The site on this bacterial winged helix-turn-helix transcriptional regulator posed a problem of mixed chemistry. Its largely helical surface set aromatic and aliphatic side chains among serines, a glutamate and a histidine, so a binder had to cover greasy patches without stranding the polar groups beside them.

Target sequence: MVQTTINKRFDAHLGVHGISFSEFIIMFHLSIAPQQKLRRIDLAGRVGLTASGITRLLAPMEKIGLIEKETNQRDARVSLVRLSNTGTKILGEASLTLEHAATSILQNADNESLEALHRLLNNLGATIE

Starting nanobody: QVQLQESGGGLVQAGESLRLSCAASGGTLSTKAMGWFRQAPGKEREFVASISSSGTARYAMDFVKGRFTISRDNSKNTLYLQMNSLKPEDTAVYYCAAGLSSLTFTGEGLYEYWGQGTQVTVSS

Here is the predicted structure of the unmutated complex.
Amino acid sequence: MVQTTINKRFDAHLGVHGISFSEFIIMFHLSIAPQQKLRRIDLAGRVGLTASGITRLLAPMEKIGLIEKETNQRDARVSLVRLSNTGTKILGEASLTLEHAATSILQNADNESLEALHRLLNNLGATIE
Amino acid sequence: QVQLQESGGGLVQAGESLRLSCAASGGTLSTKAMGWFRQAPGKEREFVASISSSGTARYAMDFVKGRFTISRDNSKNTLYLQMNSLKPEDTAVYYCAAGLSSLTFTGEGLYEYWGQGTQVTVSS
């Protein structure tokens, strides 16, 4: 499938930053949210994953400090995830890498590869398959 | 070196409008996202709005979205913020910022060039 091939190309370019494309997408959606944080379930909905699926992806990200968990003091069942300062720095560097590689990743022959990248990234949170 | 300069701030009455401008010099920012942030006295700087290199806008809060409009004119290397129906709560120093990349982000850490700010004061 074309989408699976594109994901592998993203992964290949993001390896120098120590992150996968899935991790980049999670950080991207946090970075566009108010105060750079979301409830875990809202983040799962944005990236098209189940609650258990998002938990599996977030655990290693928290361990290496890309994200931070916040617990609501009045209701521990509410789990917030926010982008850390380290995660913000890596997201910024990774964003530049993807922009430089947009033609290679998207295999787009024209000068509009940057706009194609923008559409892809904004649409991936809707489980664009 | 890219430099950003805001203008258009001032003192206005509640309910009035202002248009902020941000002129860029020392480089072209047409490939970068641009944004507006504000800082009220004693508070942290907060995101107001940003616009991608292709013109797609993002706004901080529903109440800002209904009253404020971000736009850009790449031929003039200028960013704008139209602020309507101003409230005393909008009183702040407003900062123009240029993004690290072409994508709109809400975190100030993803913006690399900053103006010196322009004061907006809304009296009741």
């Amino acid at each position: 499938m074309v989408q699976t091939t594109i994901n592998k190309r993203f992964d290949a370019h993001l390896g120098v930053h120590g992150i996968s494309f899935s991790e980049f997408i999670i950080m991207f959606h946090l970075s566009i949210a108010p105060q750079q944080k979301l409830r875990r379930i809202d983040l799962a909905g944005r990236v098209g994953l189940t609650a258990s699926g998002i938990t599996r992806l977030l655990a290693p990200m928290e361990k290496i400090g890309l994200i931070e968990k916040e617990t609501n003091q009045r209701d521990a069942r509410v789990s917030l995830v926010r982008l850390s300062n380290t995660g913000t720095k890596i997201l910024g560097e990774a964003s530049l890498t993807l922009e430089h590689a947009a033609t290679s990743i998207l295999q787009n022959a024209d000068n509009e590869s940057l706009e194609a990248l923008h559409r892809l990234l904004n649409n991936l949170g809707a489980t664009i398959e | 070196q890219v430099q950003l300069q805001e203008s258009g701030g001032g003192l206005v009455q509640a309910g009035e409008s202002l248009r902020l401008s941000c002129a860029a010099s020392g480089g072209t920012l047409s490939t970068k996202a641009m944004g507006w942030f504000r800082q009220a006295p004693g508070k942290e700087r907060e995101f107001v709005a940003s616009i991608s290199s292709s013109g797609t806008a993002r706004y901080a809060m529903d109440f800002v979205k209904g009253r404020f409009t971000i736009s850009r004119d790449n031929s003039k290397n200028t960013l704008y913020l139209q602020m309507n129906s101003l409230k005393p709560e909008d009183t702040a120093v407003y900062y123009c910022a240029a993004g690290l990349s072409s994508l709109t982000f809400t975190g100030e850490g993803l913006y690399e060039y900053w103006g010196q700010g322009t004061q907006v004061t809304v009296s009741s």

Numbering is sequential along each chain and follows no antibody scheme. All structures and outcomes here were computed, and experiments might show otherwise.

At the start, the nanobody's CDR3 supplied most of the contacts through S102, L103, F105, T106 and L110, while S54 and R58 of CDR2 touched the target's E115 and I32, respectively. Every swap was in the nanobody, made on the best design so far and compared with it.

## Trial 1: F105Y

The nanobody's F105 lay against the target's F28 and S31. With tyrosine there, predicted binding was about the same, and the starting design stayed. Y105 kept those contacts, reached the target's L91 and hydrogen-bonded to its S95. The contacts did not explain why this brought no gain.

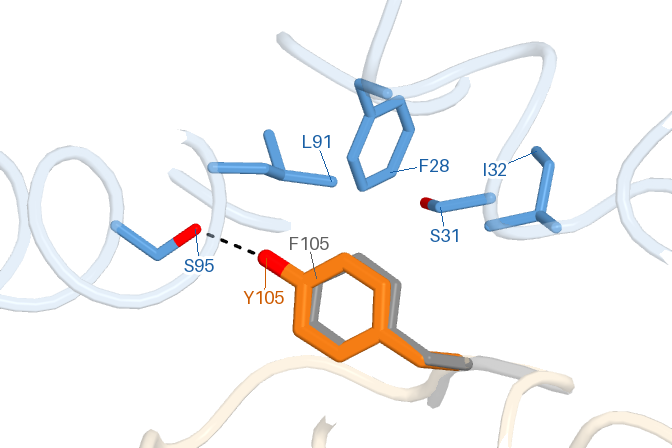
F105Y (old side chain gray, new one orange) with target residues F28, S31, I32, L91 and S95 (blue). These views use one predicted model apiece and draw its polar contacts as dashes; some don't hold up in repeat predictions, and the text doesn't count them.

## Trial 2: T104Y

T104 only grazed the target's I32. Tyrosine made a far poorer predicted binder and was dropped. The model could not place this variant with confidence; perhaps the large ring disturbed the shape of CDR3.

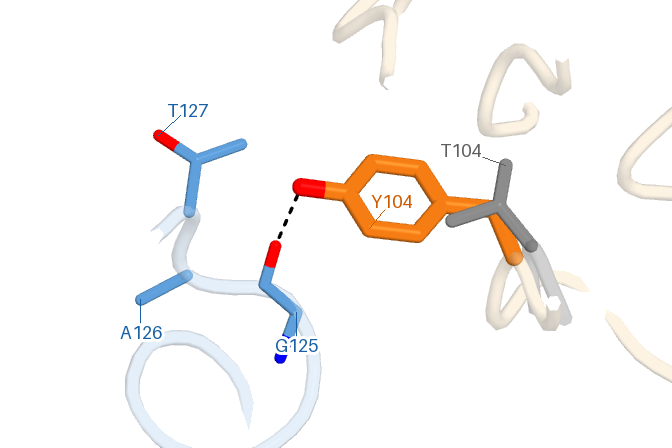
T104Y with the target's G125, A126 and T127.

## Trial 3: L103F/T106S

L103 rested on the target's H118 and L121. T106 touched the target's I32 and hydrogen-bonded to the backbone of S31 and A33. The pair gave a better predicted binder and became the best design so far.

The nanobody shifted, bringing F103 against the target's F24, S95, L124 and A126, while S106 bonded to the backbone of S31 and I32. The nanobody's S101 gained a hydrogen bond to the target's S95, though S102 lost its bond to H118. A larger hydrophobic face at 103 may have helped, but neither swap could be credited alone.

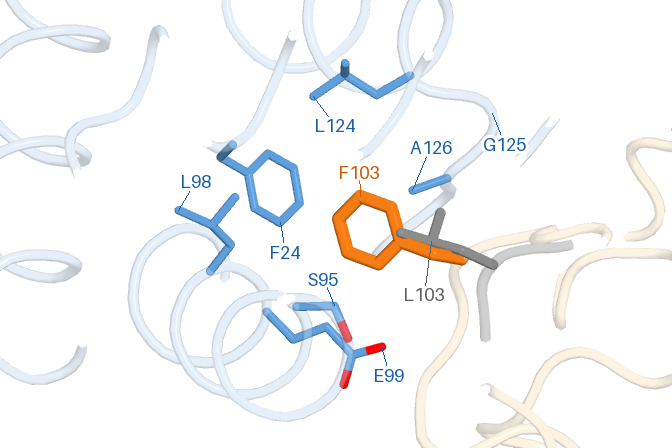
L103F with target residues including F24, S95, L124 and A126.

## Trial 4: S53A/F103M

S53 in CDR2 brushed the target's T127, and F103 sat against its F24, S95, L124 and A126. This variant was a poorer predicted binder and was set aside. A53 made no lasting contact, and M103 traded the target's L124 and A126 for L98. A flexible chain may have filled the space less well than a ring, although S53A could also have contributed.

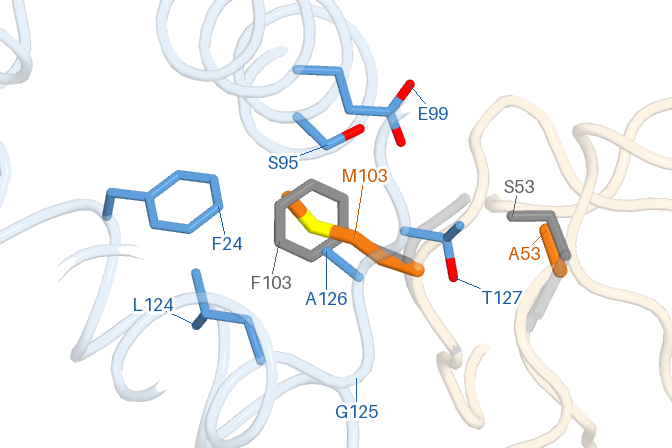
F103M and S53A with target residues including F24, S95, L124 and T127.

## Trial 5: T104Y

In the shifted pose, T104 hydrogen-bonded to the backbone of the target's G125. Swapping it for tyrosine produced a much poorer predicted binder, which was not kept. No reliable pose emerged. Since tyrosine had also fared badly when that bond was absent, its bulk seemed the likelier cause.

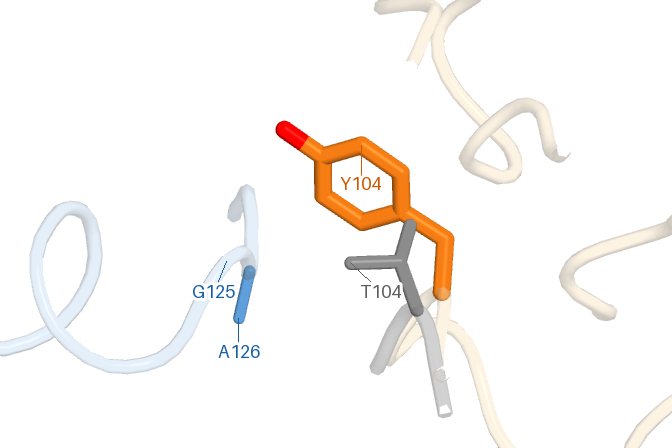
T104Y with the target's G125 and A126.

## Trial 6: S102I

S102 hydrogen-bonded to the target's E99 through both backbone and side chain. The isoleucine variant was neither a better nor a poorer predicted binder, so serine stayed. The pose moved, and I102 leaned on the target's E99 and L114. The nanobody's K32 formed a salt bridge with E99 and its R58 bonded to the target's N122, while its S101 lost hold of S95 and L96. Gains and losses may have cancelled.

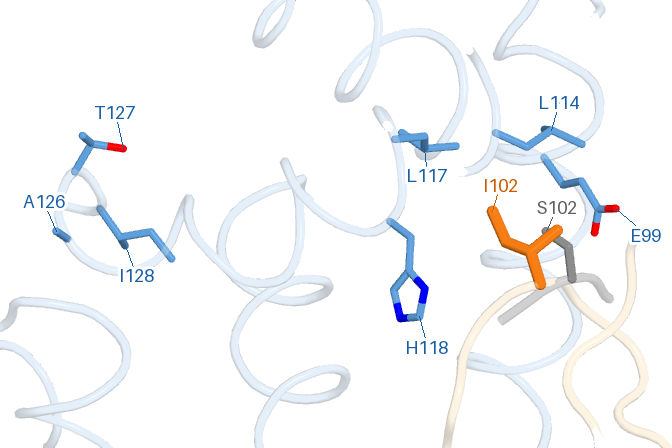
S102I with target residues including E99, L114, L117 and H118.

## Trial 7: S54A/S101D

S54 hydrogen-bonded to the target's T127, while S101 bonded to the target's S95 and touched L96. Together the swaps yielded a far poorer predicted binder, and both were discarded. There was no trustworthy pose to inspect. Alanine removed a hydroxyl and aspartate may have been repelled by the target's nearby E99, but these effects could not be separated.

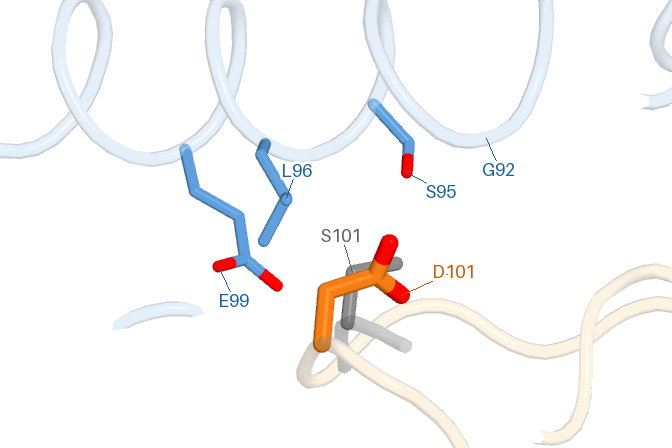
S101D, laid onto the earlier design's pose, with the target's G92, S95, L96 and E99.

## Trial 8: S52Y/L110F

S52 had only a glancing contact with the target's T127, and L110 nestled against its T88 and L91. The result was a much poorer predicted binder, leaving the best design so far unchanged. The model found no convincing arrangement. Both swaps added bulk, and either ring might have crowded the interface.

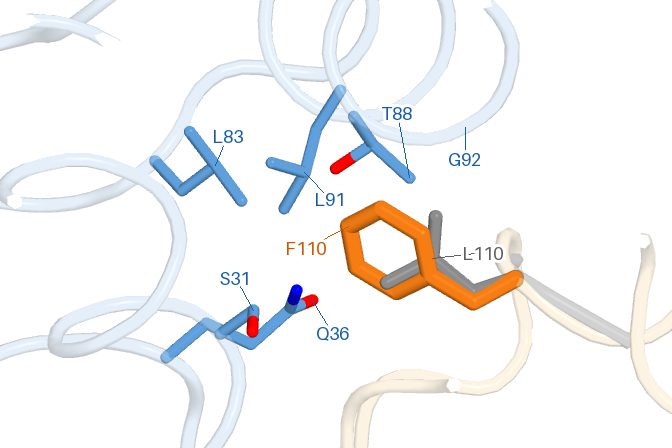
L110F, laid onto the earlier design's pose, with target residues including Q36, T88, L91 and G92.

## Trial 9: F105Y

F105, now flanked by F103 and S106 in its own loop, touched the target's F28, L91 and S95. Here tyrosine made a better predicted binder, and it was carried forward with L103F/T106S.

The pose shifted again. Y105 lay against the target's F28, S31, I32 and L91 and hydrogen-bonded to S95, which the nanobody's S101 released. S102 regained its bond to the target's H118, and F103 picked up the target's E99 and L117. A ring tipped with a hydroxyl plausibly suited a greasy patch edged by serine. Yet the same bond had brought no gain in trial 1, so the benefit apparently depended on the neighboring swaps.

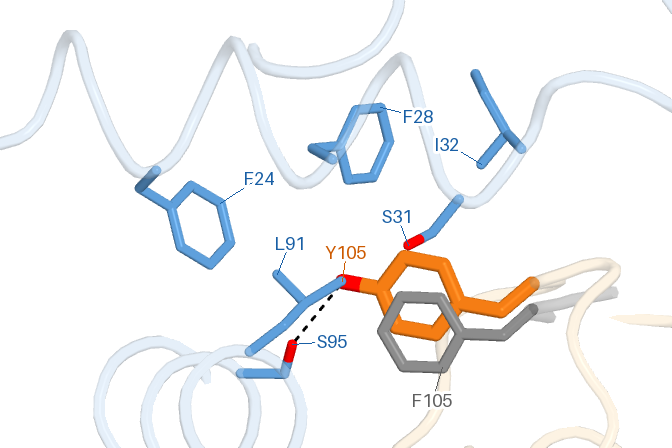
F105Y with target residues including F28, S31, I32, L91 and S95.

## Trial 10: L100K

L100 skimmed the target's G92 and L96. Lysine left predicted binding essentially unchanged and was not adopted. K100 hardly reached the target's L96, suggesting a peripheral position where a charge cost little and earned little.

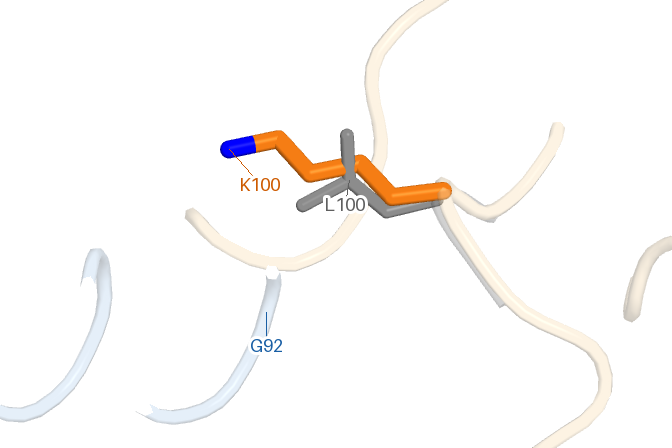
L100K with the target's G92.

## Trial 11: L100K/T104Y

L100 again lay at the fringe of the target's G92 and L96, and T104 grazed its I32. This combination was a poorer predicted binder and went no further. K100 stayed marginal, while Y104 settled on the target's H118. New hydrogen bonds linked the nanobody's S30 and S53 to the target's N111, and its T56 to the target's E115. As L100K alone had been neutral, tyrosine was the likely culprit, though the added contacts did not explain the loss.

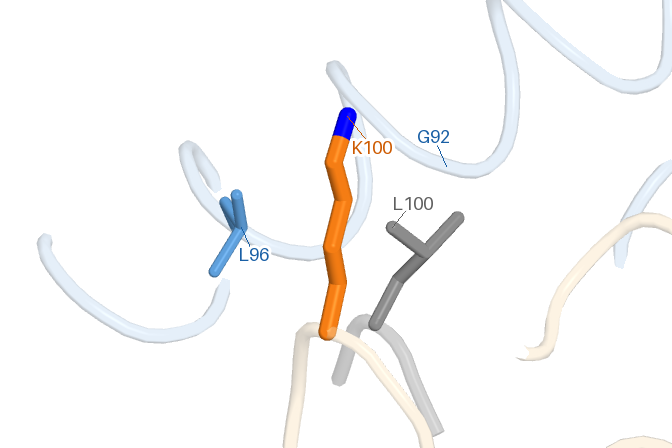
L100K with the target's G92 and L96.

## Trial 12: T104L/Y105M

T104 was barely in contact with the target's I32, whereas Y105 covered its F28, S31, I32 and L91 and bonded to S95. The double swap was a far poorer predicted binder and was rejected. Its placement was uncertain. Losing the ring and hydroxyl at 105, enlarging 104, or both could have been responsible.

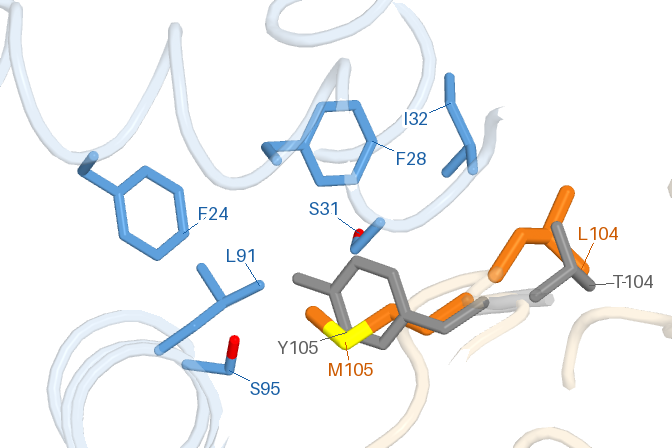
Y105M and T104L with target residues including F28, I32, L91 and S95.

## Trial 13: S102W/Y105R

S102 bonded to the target's E99 and H118 and touched L114, while Y105 occupied the target's F28 and L91 patch. A much poorer predicted binder resulted, and neither swap was retained. No dependable pose was found. Tryptophan may have been too large where isoleucine had been tolerated, and arginine would have brought charge to a mostly nonpolar surface.

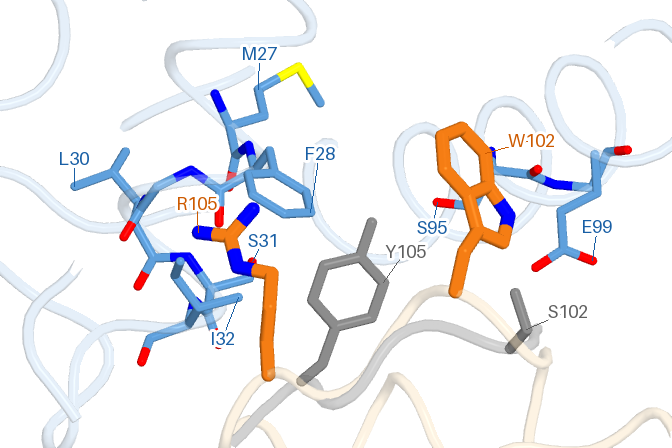
S102W and Y105R, laid onto the earlier design's pose, with target residues including F28, S31, S95 and E99.

## Trial 14: S52T/Y105I

S52 now brushed the target's H118, and Y105 spanned the target's surface from F28 to S95. These swaps made a far poorer predicted binder and were left behind. The model could not settle on a pose. Branched isoleucine probably could not reproduce a flat ring's packing, though a cost from S52T was not excluded.

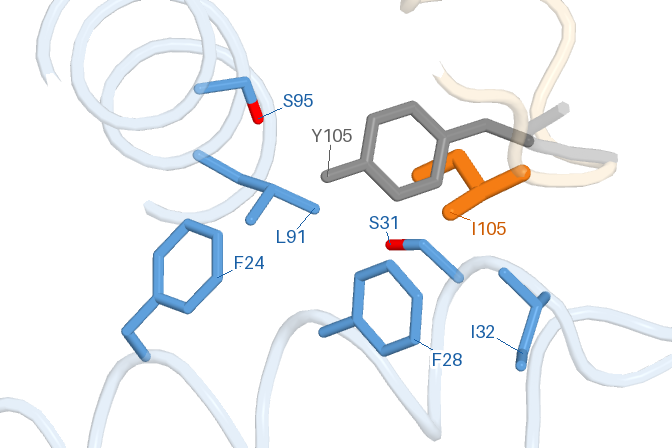
Y105I, laid onto the earlier design's pose, with target residues including F28, I32, L91 and S95.

## Trial 15: F103L/Y105L

F103 contacted the target's F28, S95, E99, L117, H118 and L121, and Y105 shared F28 and S95 with it. With leucine at both positions, the nanobody was a much poorer predicted binder, so the rings stayed. It had no credible pose. The starting design had accommodated L103, which cast suspicion on 105 or on removing both rings at once.

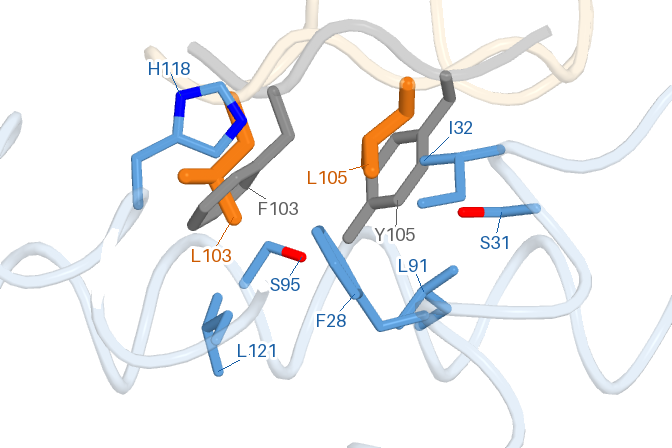
F103L and Y105L with target residues including F28, L91, H118 and L121.

## Trial 16: Y105W

Y105 packed against the target's F28, S31, I32 and L91, with its hydroxyl bonded to S95. Tryptophan gave a far poorer predicted binder and was not taken up. W105 still touched the target's F28, S31, L91 and S95, but the hydrogen bond was gone. The nanobody's S106 exchanged the target's Q36 for I32, and its L110 lost the target's L91. Phenylalanine had also lacked the hydroxyl, so the larger ring probably added a cost by displacing its neighbors.

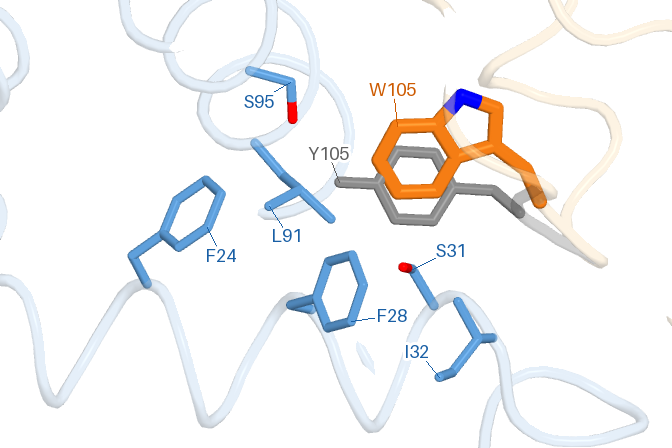
Y105W with target residues including F28, S31, L91 and S95.

## What the target wants

The best design overall came from trial 9 and carried L103F/F105Y/T106S. It was a far better predicted binder than the start, although its modelled interface was only moderately confident.

Final nanobody: QVQLQESGGGLVQAGESLRLSCAASGGTLSTKAMGWFRQAPGKEREFVASISSSGTARYAMDFVKGRFTISRDNSKNTLYLQMNSLKPEDTAVYYCAAGLSSFTYSGEGLYEYWGQGTQVTVSS

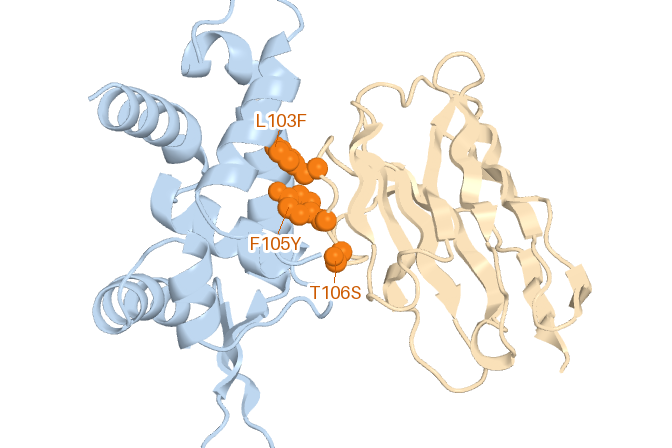
The whole final complex, with the target pale blue, the nanobody pale orange and the side chains that differ from the start as orange spheres.

The predictions favored an interface carried by CDR3, with aromatic rings at nanobody positions 103 and 105. Phenylalanine at 103 covered the target's F28, L117, H118 and L121, though its contribution was never isolated. The clearest preference was for tyrosine at 105, lying on the target's F28, I32 and L91 and bonding to S95, once F103 and S106 were present.

Around these rings, the favored design kept a serine at 102 for the target's E99 and H118, though isoleucine was tolerated in an earlier pose. It had a small polar residue at 106 against the backbone of the target's S31, and leucine at 110 on the target's T88 and L91. From CDR2, R58 reached the target's I32 and N122. Position 100 accepted leucine or lysine.

The predictions argued against tyrosine at 104, however little the threonine there touched, and against tryptophan at 105. Nonaromatic residues at 105, aspartate at 101 and large rings at 52, 102 or 110 also appeared only in far poorer predicted binders, but always alongside another swap, so those warnings were less certain.